Tuning a minibinder against a PPOX class F420-dependent oxidoreductase

The binder covered a patch of this mycobacterial enzyme where a helical stretch, rich in leucine and phenylalanine, lay beside several strands. A loop tryptophan sat between them, and lysines and arginines lined the rim.

Target sequence: MTATFADVAKSEYILLTTFTKDGRPKPTAIWAAPADDGLIAITQEQSWKVKRLRNTSRVTIAPCDRAGKPKGDAVEATARILDKSANGATYDALGKRYGLLGKTFNFFSKLRGGMEKNVSIEIKPVN

The starting binder had 86 residues and four helices: MDFEEFLKKKLGMDDEEIEELAKEVLEELRKIIPENGDEDITEETMKKAMKEYAEALYTPFKQTDLEQYKDFLKFLEVVEELFKKQ

Predicted complex (target, then binder):
Amino acid sequence: MTATFADVAKSEYILLTTFTKDGRPKPTAIWAAPADDGLIAITQEQSWKVKRLRNTSRVTIAPCDRAGKPKGDAVEATARILDKSANGATYDALGKRYGLLGKTFNFFSKLRGGMEKNVSIEIKPVN
Amino acid sequence: MDFEEFLKKKLGMDDEEIEELAKEVLEELRKIIPENGDEDITEETMKKAMKEYAEALYTPFKQTDLEQYKDFLKFLEVVEELFKKQ
């Protein structure tokens, strides 16, 4: 009865853990939306999580509350950085998943150049 | 800077477009206020709802750019003024 990627993906807030080169976990709460069999999320291109993902694609995801407190077990996954041409679709997916909150976020994020400053993360289950 | 002036200058939004967005947010805020039977929504209850809405949005702005969260918080002042007109 182990938690699955699909179960975690249903959580409103997802605790995404990326890893340093020496393997130390760096968890952060994120919004993410369904895409195919995985999740997509938007984040600042110059963030440490993006730098870590350029070094290793290994991540874990867990359900969490808004503050990042875990609500269940973590599952293994992989994540990769998408080309910035994907950002529009990611914002649309967030708007669909999070309703007016998502549309409000998208508006203010784009207002100050989010389409150019941000990058999309694709998160996939491991086989 | 006055956030309404920012919206007009950067995006060409007129007062009607700004007011329509504020109305949408205000209606969503009314939905998150618990049912209390007969009582009208007070300014204090609406302020609490605005705080909850802002807290829900902190995560995605922290994930991207907290300066944009400040823009949103200034916009909530427009929503509050719209509420007071009602």
């Amino acid at each position: 009865m182990t938690a699955t990627f699909a179960d975690v993906a249903k959580s409103e807030y997802i605790l995404l853990t990326t890893f340093t080169k020496d393997g130390r976990p760096k968890p952060t709460a994120i919004w993410a939306a369904p895409a195919d069999d995985g999740l997509i999320a938007i984040t600042q291109e110059q963030s440490w999580k993006v730098k870590r993902l350029r070094n290793t694609s290994r991540v874990t995801i867990a359900p969490c509350d808004r503050a990042g407190k875990p609500k269940g077990d973590a599952v293994e996954a992989t994540a990769r950085i998408l080309d910035k041409s994907a950002n529009g679709a990611t914002y649309d997916a967030l708007g669909k998943r999070y309703g007016l909150l998502g549309k409000t976020f998208n508006f203010f994020s784009k207002l100050r150049g989010g389409m150019e400053k941000n990058v999309s993360i694709e998160i996939k289950p491991v086989n | 800077m006055d956030f309404e002036e920012f919206l007009k200058k950067k995006l060409g939004m007129d007062d009607e477009e700004i007011e329509e967005l504020a109305k949408e947010v205000l209606e969503e805020l009314r939905k998150i206020i618990p049912e209390n039977g007969d009582e009208d929504i007070t300014e204090e209850t609406m302020k609490k709802a605005m705080k909850e809405y802002a807290e829900a949005l902190y995560t995605p702005f922290k994930q991207t750019d907290l300066e944009q969260y400040k823009d949103f918080l200034k916009f909530l002042e427009v929503v509050e003024e719209l509420f007071k007109k009602q």

All structures and binding effects here were computed predictions, with nothing measured in the laboratory. Each trial mutated the template, meaning the best design so far, and was compared with it.

Trial 1 put aspartate in place of Glu52 and glutamine in place of Leu57, both in binder helix 3. Glu52 had formed a salt bridge with the target's Arg66, while Leu57 lay against its Trp31, Leu101 and Thr104. The variant was expected to be a weaker binder and was dropped. The shorter Asp52 lost the bridge, and Gln57 left Trp31, although it hydrogen-bonded to the Leu101 backbone. Either the reduced reach or a polar amide in an oily site could have been responsible.

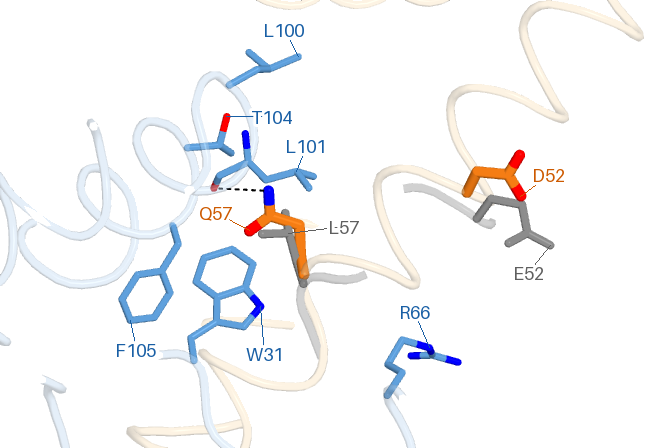
Aspartate at 52 and glutamine at 57 near the target's Trp31, Arg66 and Leu101, with old side chains gray, new ones orange and target residues blue. Only one of the repeated predictions is pictured each time, with dashes for its possible hydrogen bonds; the text counts only contacts that most of the models share.

Trial 2 placed asparagine at Ala56 and alanine at Pro60, also in helix 3. Ala56 had touched the target's Leu101 and hydrogen-bonded through its backbone to Tyr13, and Pro60 had rested on the target's Trp31 and Phe105. Expected to be a stronger binder, this design became the template. Asn56 added a hydrogen bond to Arg66, and Ala60 kept both aromatic neighbors. The binder's Tyr53 and Gln63 also found new hydrogen-bond partners, though Gln63 gave up earlier ones. The added polar contact may have helped, as may removing a proline from a helix.

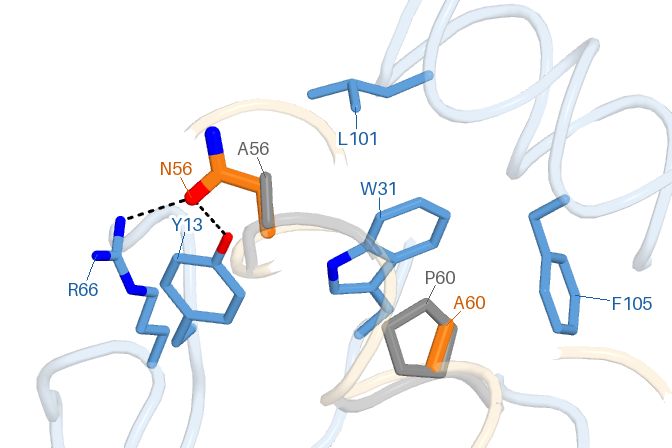
Asparagine at 56 and alanine at 60 with the target's Tyr13, Trp31, Arg66, Leu101 and Phe105.

Trial 3 tested alanine in place of Gln68, a helix 4 residue that had touched the target's Phe108, Ser109 and Arg112 and hydrogen-bonded to the Ser109 backbone. The result was expected to be a stronger binder, and the mutation was kept. Ala68 still met Phe108 and Arg112, and the binder's Glu67 now reached Arg112. The contacts did not clearly explain the gain, but a small, helix-favoring residue may have fitted more easily than a flexible amide.

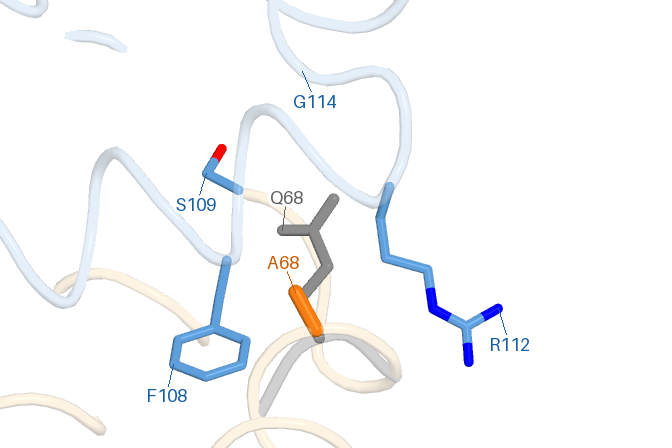
Alanine at 68 beside the target's Phe108, Ser109 and Arg112.

Trial 4 introduced isoleucine in place of Glu67 and leucine in place of Phe72. In helix 4, Glu67 had lain against the target's Arg112, and Phe72 against its Thr104 and Phe108. This pair was expected to make a much weaker binder and was discarded. Ile67 stayed with Arg112, but Leu72 had no lasting contact with the target. Losing the broad ring probably mattered, though a negative charge near the arginine went too.

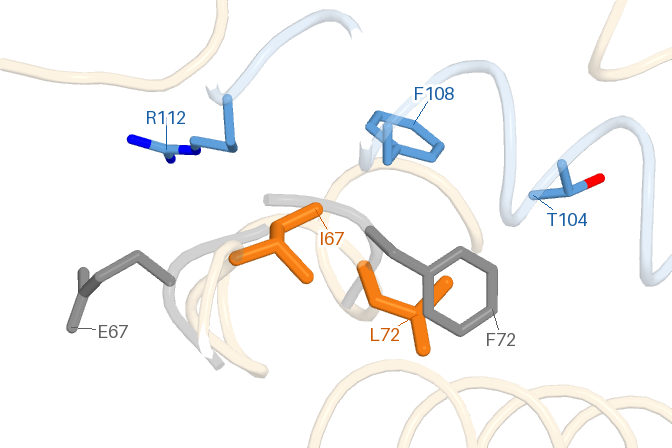
Leucine at 72 and isoleucine at 67 with the target's Thr104, Phe108 and Arg112.

In trial 5, proline stood in place of Thr59. This helix 3 threonine had touched the target's Tyr13, Ala29 and Ile30 and hydrogen-bonded to its Arg66 backbone. Predicted binding was about the same, so the template stood. Pro59 touched Tyr13 and Arg66 without the hydrogen bond, suggesting that a compact residue could do without the hydroxyl.

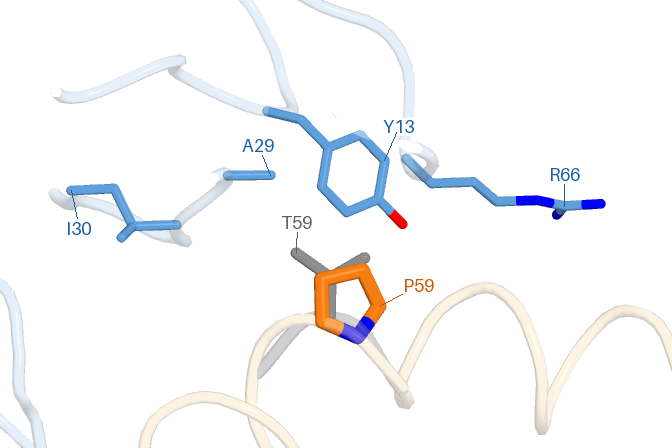
Proline at 59 among the target's Tyr13, Ala29, Ile30 and Arg66.

Trial 6 used threonine in place of both Leu57 and Gln63. Leu57 had been nestled among the target's Trp31, Leu101, Thr104 and Phe105. Gln63, late in helix 3, had touched the target's Ile30 and hydrogen-bonded to its Lys49 and, through the backbone, to Thr43 and Gln44. A weaker binder was expected, and neither mutation was kept. Thr57 lost Thr104 and Phe105, while Thr63 retained only the backbone bonds. Both side chains may have been too short.

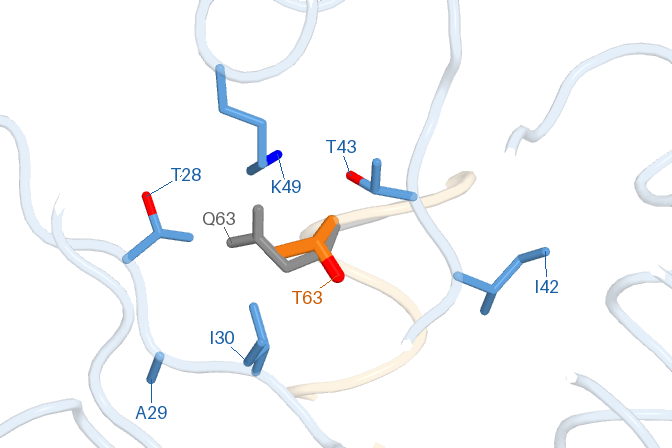
Threonine at 63 near the target's Ile30, Thr43 and Lys49.

Trial 7 combined lysine in place of Leu57 with histidine in place of Phe75. The leucine had filled the site beside the target's Trp31 and Leu101, and Phe75, in helix 4, had leaned on the target's Phe108. The design was expected to be a far weaker binder and was set aside. No reliable bound arrangement emerged, so its contacts could not be read. Burying a charge at 57 was plausibly costly, as was a more polar ring at 75.

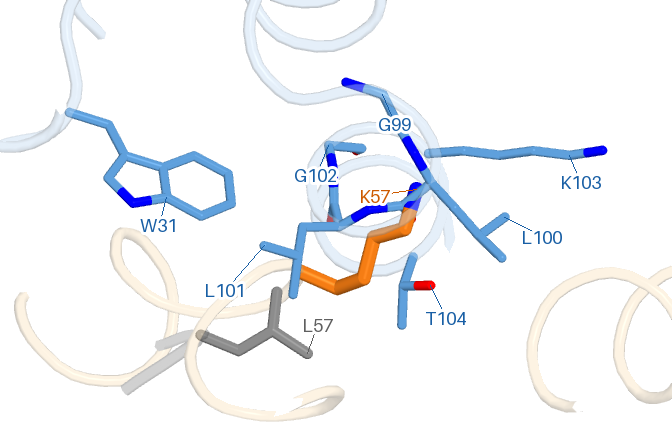
Lysine at 57, overlaid on the template's pose, near the target's Trp31, Leu101 and Thr104.

Trial 8 put leucine in place of both Tyr53 and Phe61 in helix 3. Tyr53 had touched the target's Leu101 and hydrogen-bonded to its Thr104 and Leu100 backbone, while Phe61 had met its Phe105 and Phe108. The outcome, an expected much weaker binder, left the template unchanged. Leu53 touched only Leu101, and Leu61 traded Phe108 for Ser109. Leucine preserved the oily character but apparently could not replace the rings or the tyrosine hydroxyl.

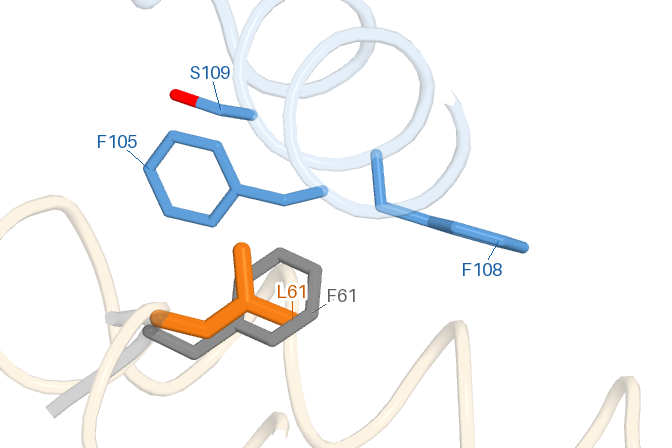
Leucine at 61 with the target's Phe105, Phe108 and Ser109.

Trial 9 tried proline in place of Tyr53 and valine in place of Phe75. The tyrosine had linked the target's Leu100, Leu101 and Thr104, and the phenylalanine had adjoined its Phe108. This variant was expected to be a much weaker binder and was rejected. Val75 still reached Phe108, but Pro53 only grazed Leu101, and the binder's Glu52 lost its salt bridge. The missing tyrosine bonds, a strained helix and reduced bulk at 75 could all have contributed.

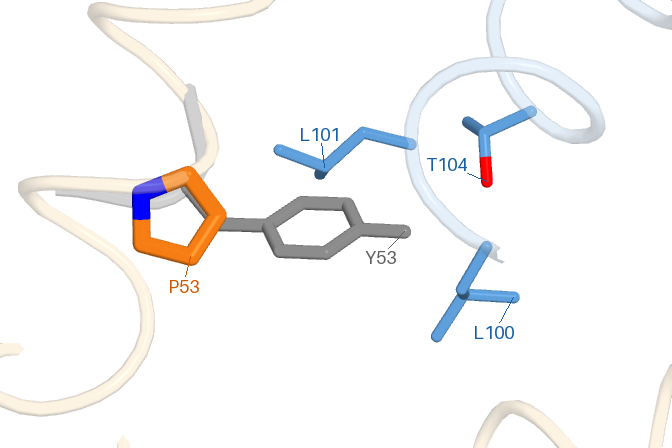
Proline at 53 near the target's Leu100, Leu101 and Thr104.

Trial 10 brought isoleucine in place of both Leu21 and Phe72. Leu21, in helix 2, had touched the target's Phe107, and Phe72 its Thr104 and Phe108. With a far weaker binder expected, the template was retained. Ile21 lost steady contact, whereas Ile72 kept both partners. Isoleucine branches close to the backbone and suits helices less well than leucine, and at 72 it probably covered less surface than the ring.

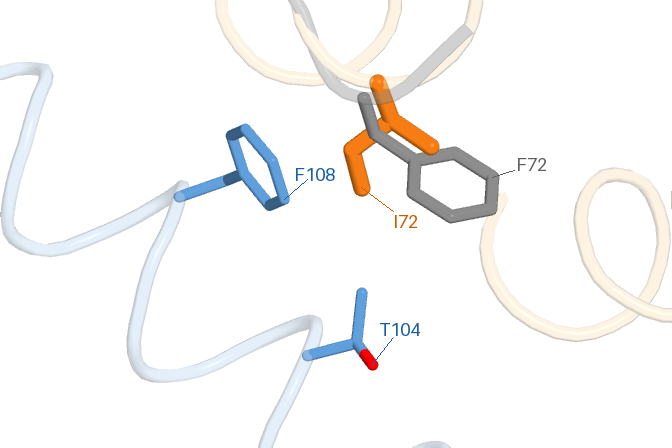
Isoleucine at 72 beside the target's Thr104 and Phe108.

Trial 11 reversed a charge in helix 3, with lysine in place of Glu55, which had formed a salt bridge with the target's Arg66. The variant was expected to be neither a stronger nor a weaker binder and was not adopted. Lys55 still touched Arg66 despite their like charges. This bridge seemed to contribute little, perhaps because water screened it.

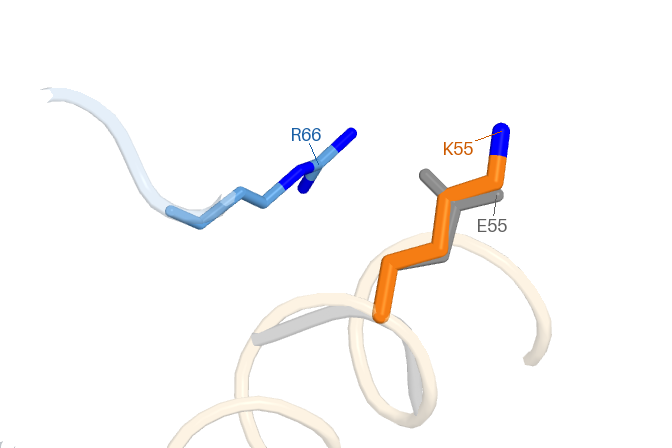
Lysine at 55 next to the target's Arg66.

Trial 12 set tyrosine in place of Thr59, the residue tucked against the target's Tyr13, Ala29, Ile30 and Arg66 backbone. It was expected to be a weaker binder and went no further. Tyr59 lay against the target's Arg66 and Ala67 instead, and the binder's Leu57 lost Trp31. Since proline had been tolerated, bulk was a likelier cause than the lost hydrogen bond.

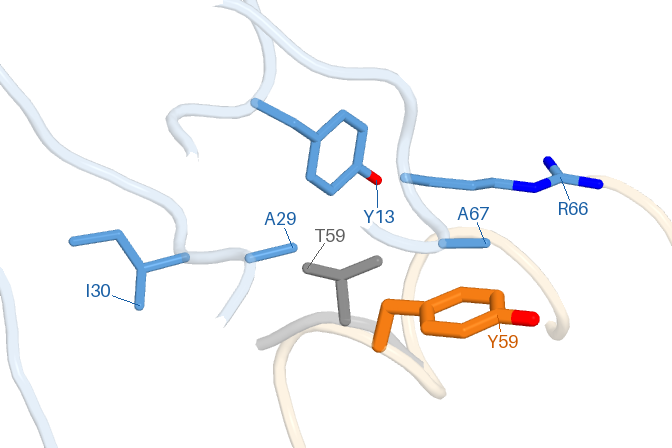
Tyrosine at 59 with the target's Tyr13, Ala29, Ile30, Arg66 and Ala67.

Trial 13 paired histidine in place of Asp65 with glutamate in place of Asp71. Asp65, in a loop, had made a salt bridge with the target's Lys117. Asp71, in helix 4, had bridged to the target's Arg112 and touched its Phe108. Expected binding hardly changed, and the template stayed. His65 only brushed Gln44, Lys117 and Asn118, while Glu71 kept its bridge and lay against Arg112. Either the Lys117 bridge was dispensable or the two changes offset each other.

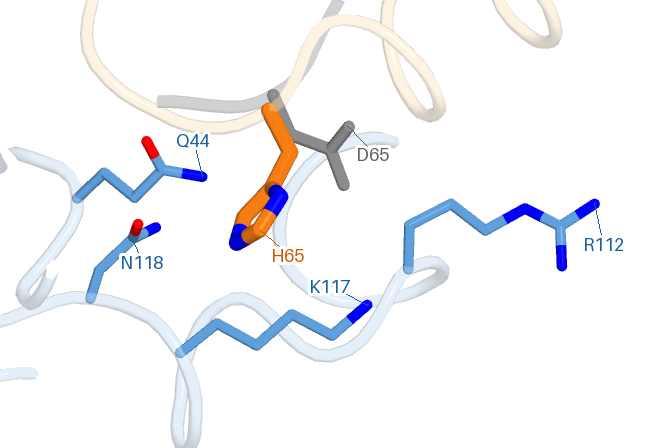
Histidine at 65 near the target's Gln44, Lys117 and Asn118.

Trial 14 had leucine in place of both Ala60 and Phe61. Ala60 had faced the target's Trp31 and Phe105, and Phe61 its Phe105 and Phe108. The design, expected to be a much weaker binder, was dropped. Leu60 kept its neighbors, but Leu61 lost Phe108, and the binder's Tyr53 lost its bond to the Leu100 backbone. Extra bulk at 60 may have shifted the helix, although the ring at 61 was also missing, as in trial 8.

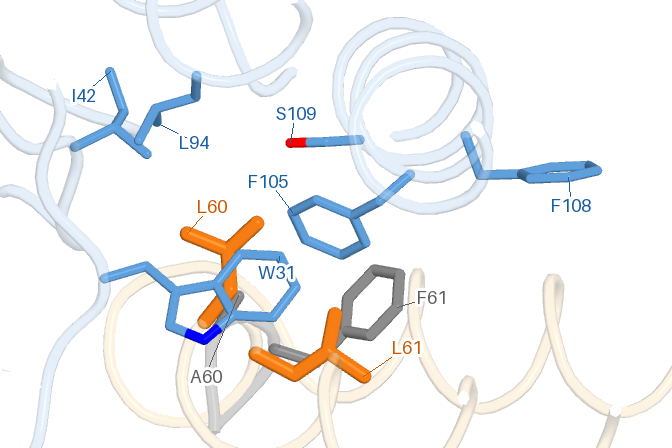
Leucines at 60 and 61 with the target's Trp31, Phe105 and Phe108.

Trial 15 examined aspartate in place of Phe6 and histidine in place of Gln63. Phe6, in helix 1, had only skimmed the target's Arg112, while Gln63 had touched its Ile30 and bonded to Thr43, Gln44 and Lys49. An about equally strong binder was expected, so nothing was carried forward. Asp6 made no stable contact. His63 preserved the hydrogen bonds, touched the target's Thr28 and bonded to its Ala29 backbone, so it seemed a workable polar substitute.

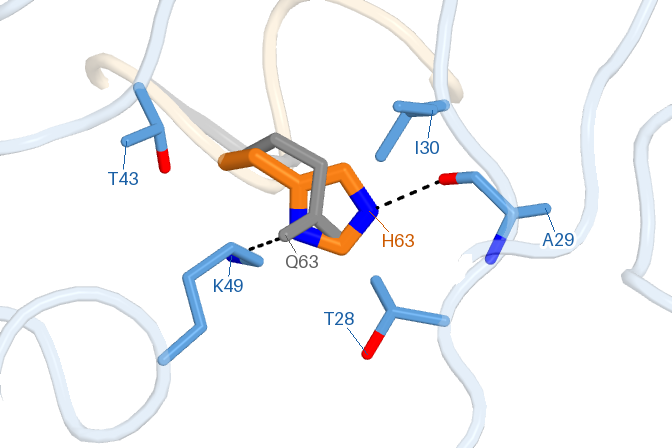
Histidine at 63 among the target's Thr28, Ala29, Thr43 and Lys49.

Trial 16 put methionine in place of Ile18 and tryptophan in place of Phe75. Ile18, in helix 2, had scarcely reached the target's Phe107, and Phe75 had rested on its Phe108. This design was expected to be a stronger binder and became the template. Met18 settled against Phe107, and Trp75 stayed on Phe108. A longer chain and a broader ring probably covered these phenylalanines better, though their shares could not be separated.

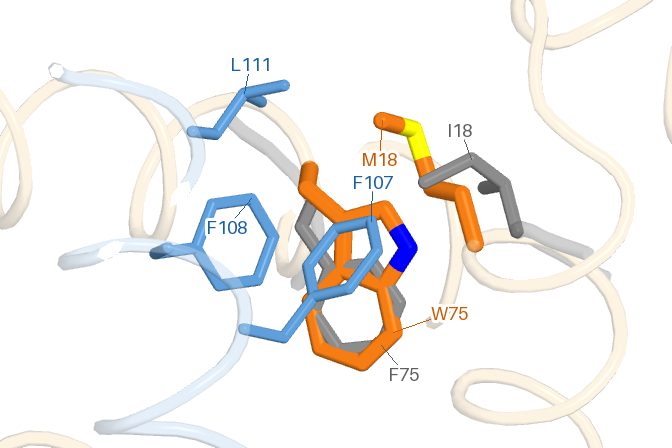
Tryptophan at 75 and methionine at 18 with the target's Phe107, Phe108 and Leu111.

Trial 17 tested alanine in place of Leu57 and asparagine in place of Gln63. The leucine had touched the target's Trp31, Leu101, Thr104 and Phe105, and the glutamine had bonded to its Thr43, Gln44 and Lys49. The variant was expected to be a weaker binder and was not kept. Ala57 reached only Leu101, whereas Asn63 held its bonds and added one to the target's Ala29 backbone. That pointed to the emptied site at 57 as the likelier cause.

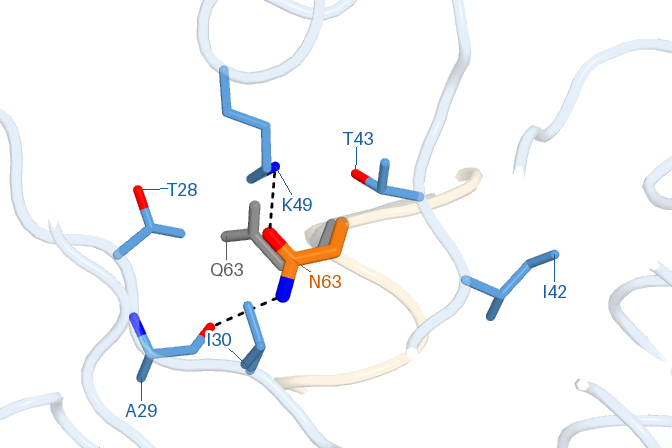
Asparagine at 63 near the target's Ala29, Thr43 and Lys49.

The best design overall came from trial 16 and carried Met18, Asn56, Ala60, Ala68 and Trp75. Its interface was confidently predicted, and it was expected to be a far stronger binder than the starting design.

Final sequence: MDFEEFLKKKLGMDDEEMEELAKEVLEELRKIIPENGDEDITEETMKKAMKEYAENLYTAFKQTDLEAYKDFLKWLEVVEELFKKQ

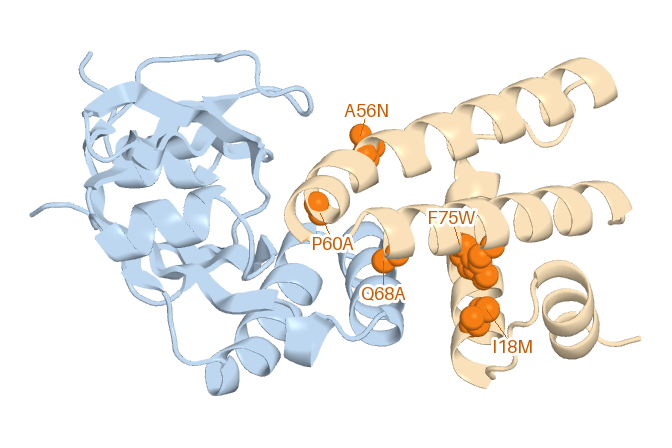
The final complex, with the target pale blue, the binder pale orange and side chains that differ from the start as orange spheres.

The predictions favored a binder that covered the target's hydrophobic patch closely, with leucine at 57 against Trp31 and Leu101, aromatic rings at 61, 72 and 75 around Phe108, and leucine at 21 and methionine at 18 on Phe107. They favored small residues at binder positions 59, 60 and 68. Polar groups suited the borders: tyrosine at 53 for the target's Thr104 and Leu100 backbone, asparagine at 56 for its Arg66, and glutamine or histidine at 63 for its Lys49. The salt bridges from binder positions 55 and 65 appeared less important.

The changes to avoid, by these predictions, were shrinking Leu57 or making it polar, exchanging the central aromatic rings for aliphatic chains, and adding bulk at 59 or possibly 60. Most of this evidence came from paired mutations, so the overall pattern was firmer than the verdict on any single residue.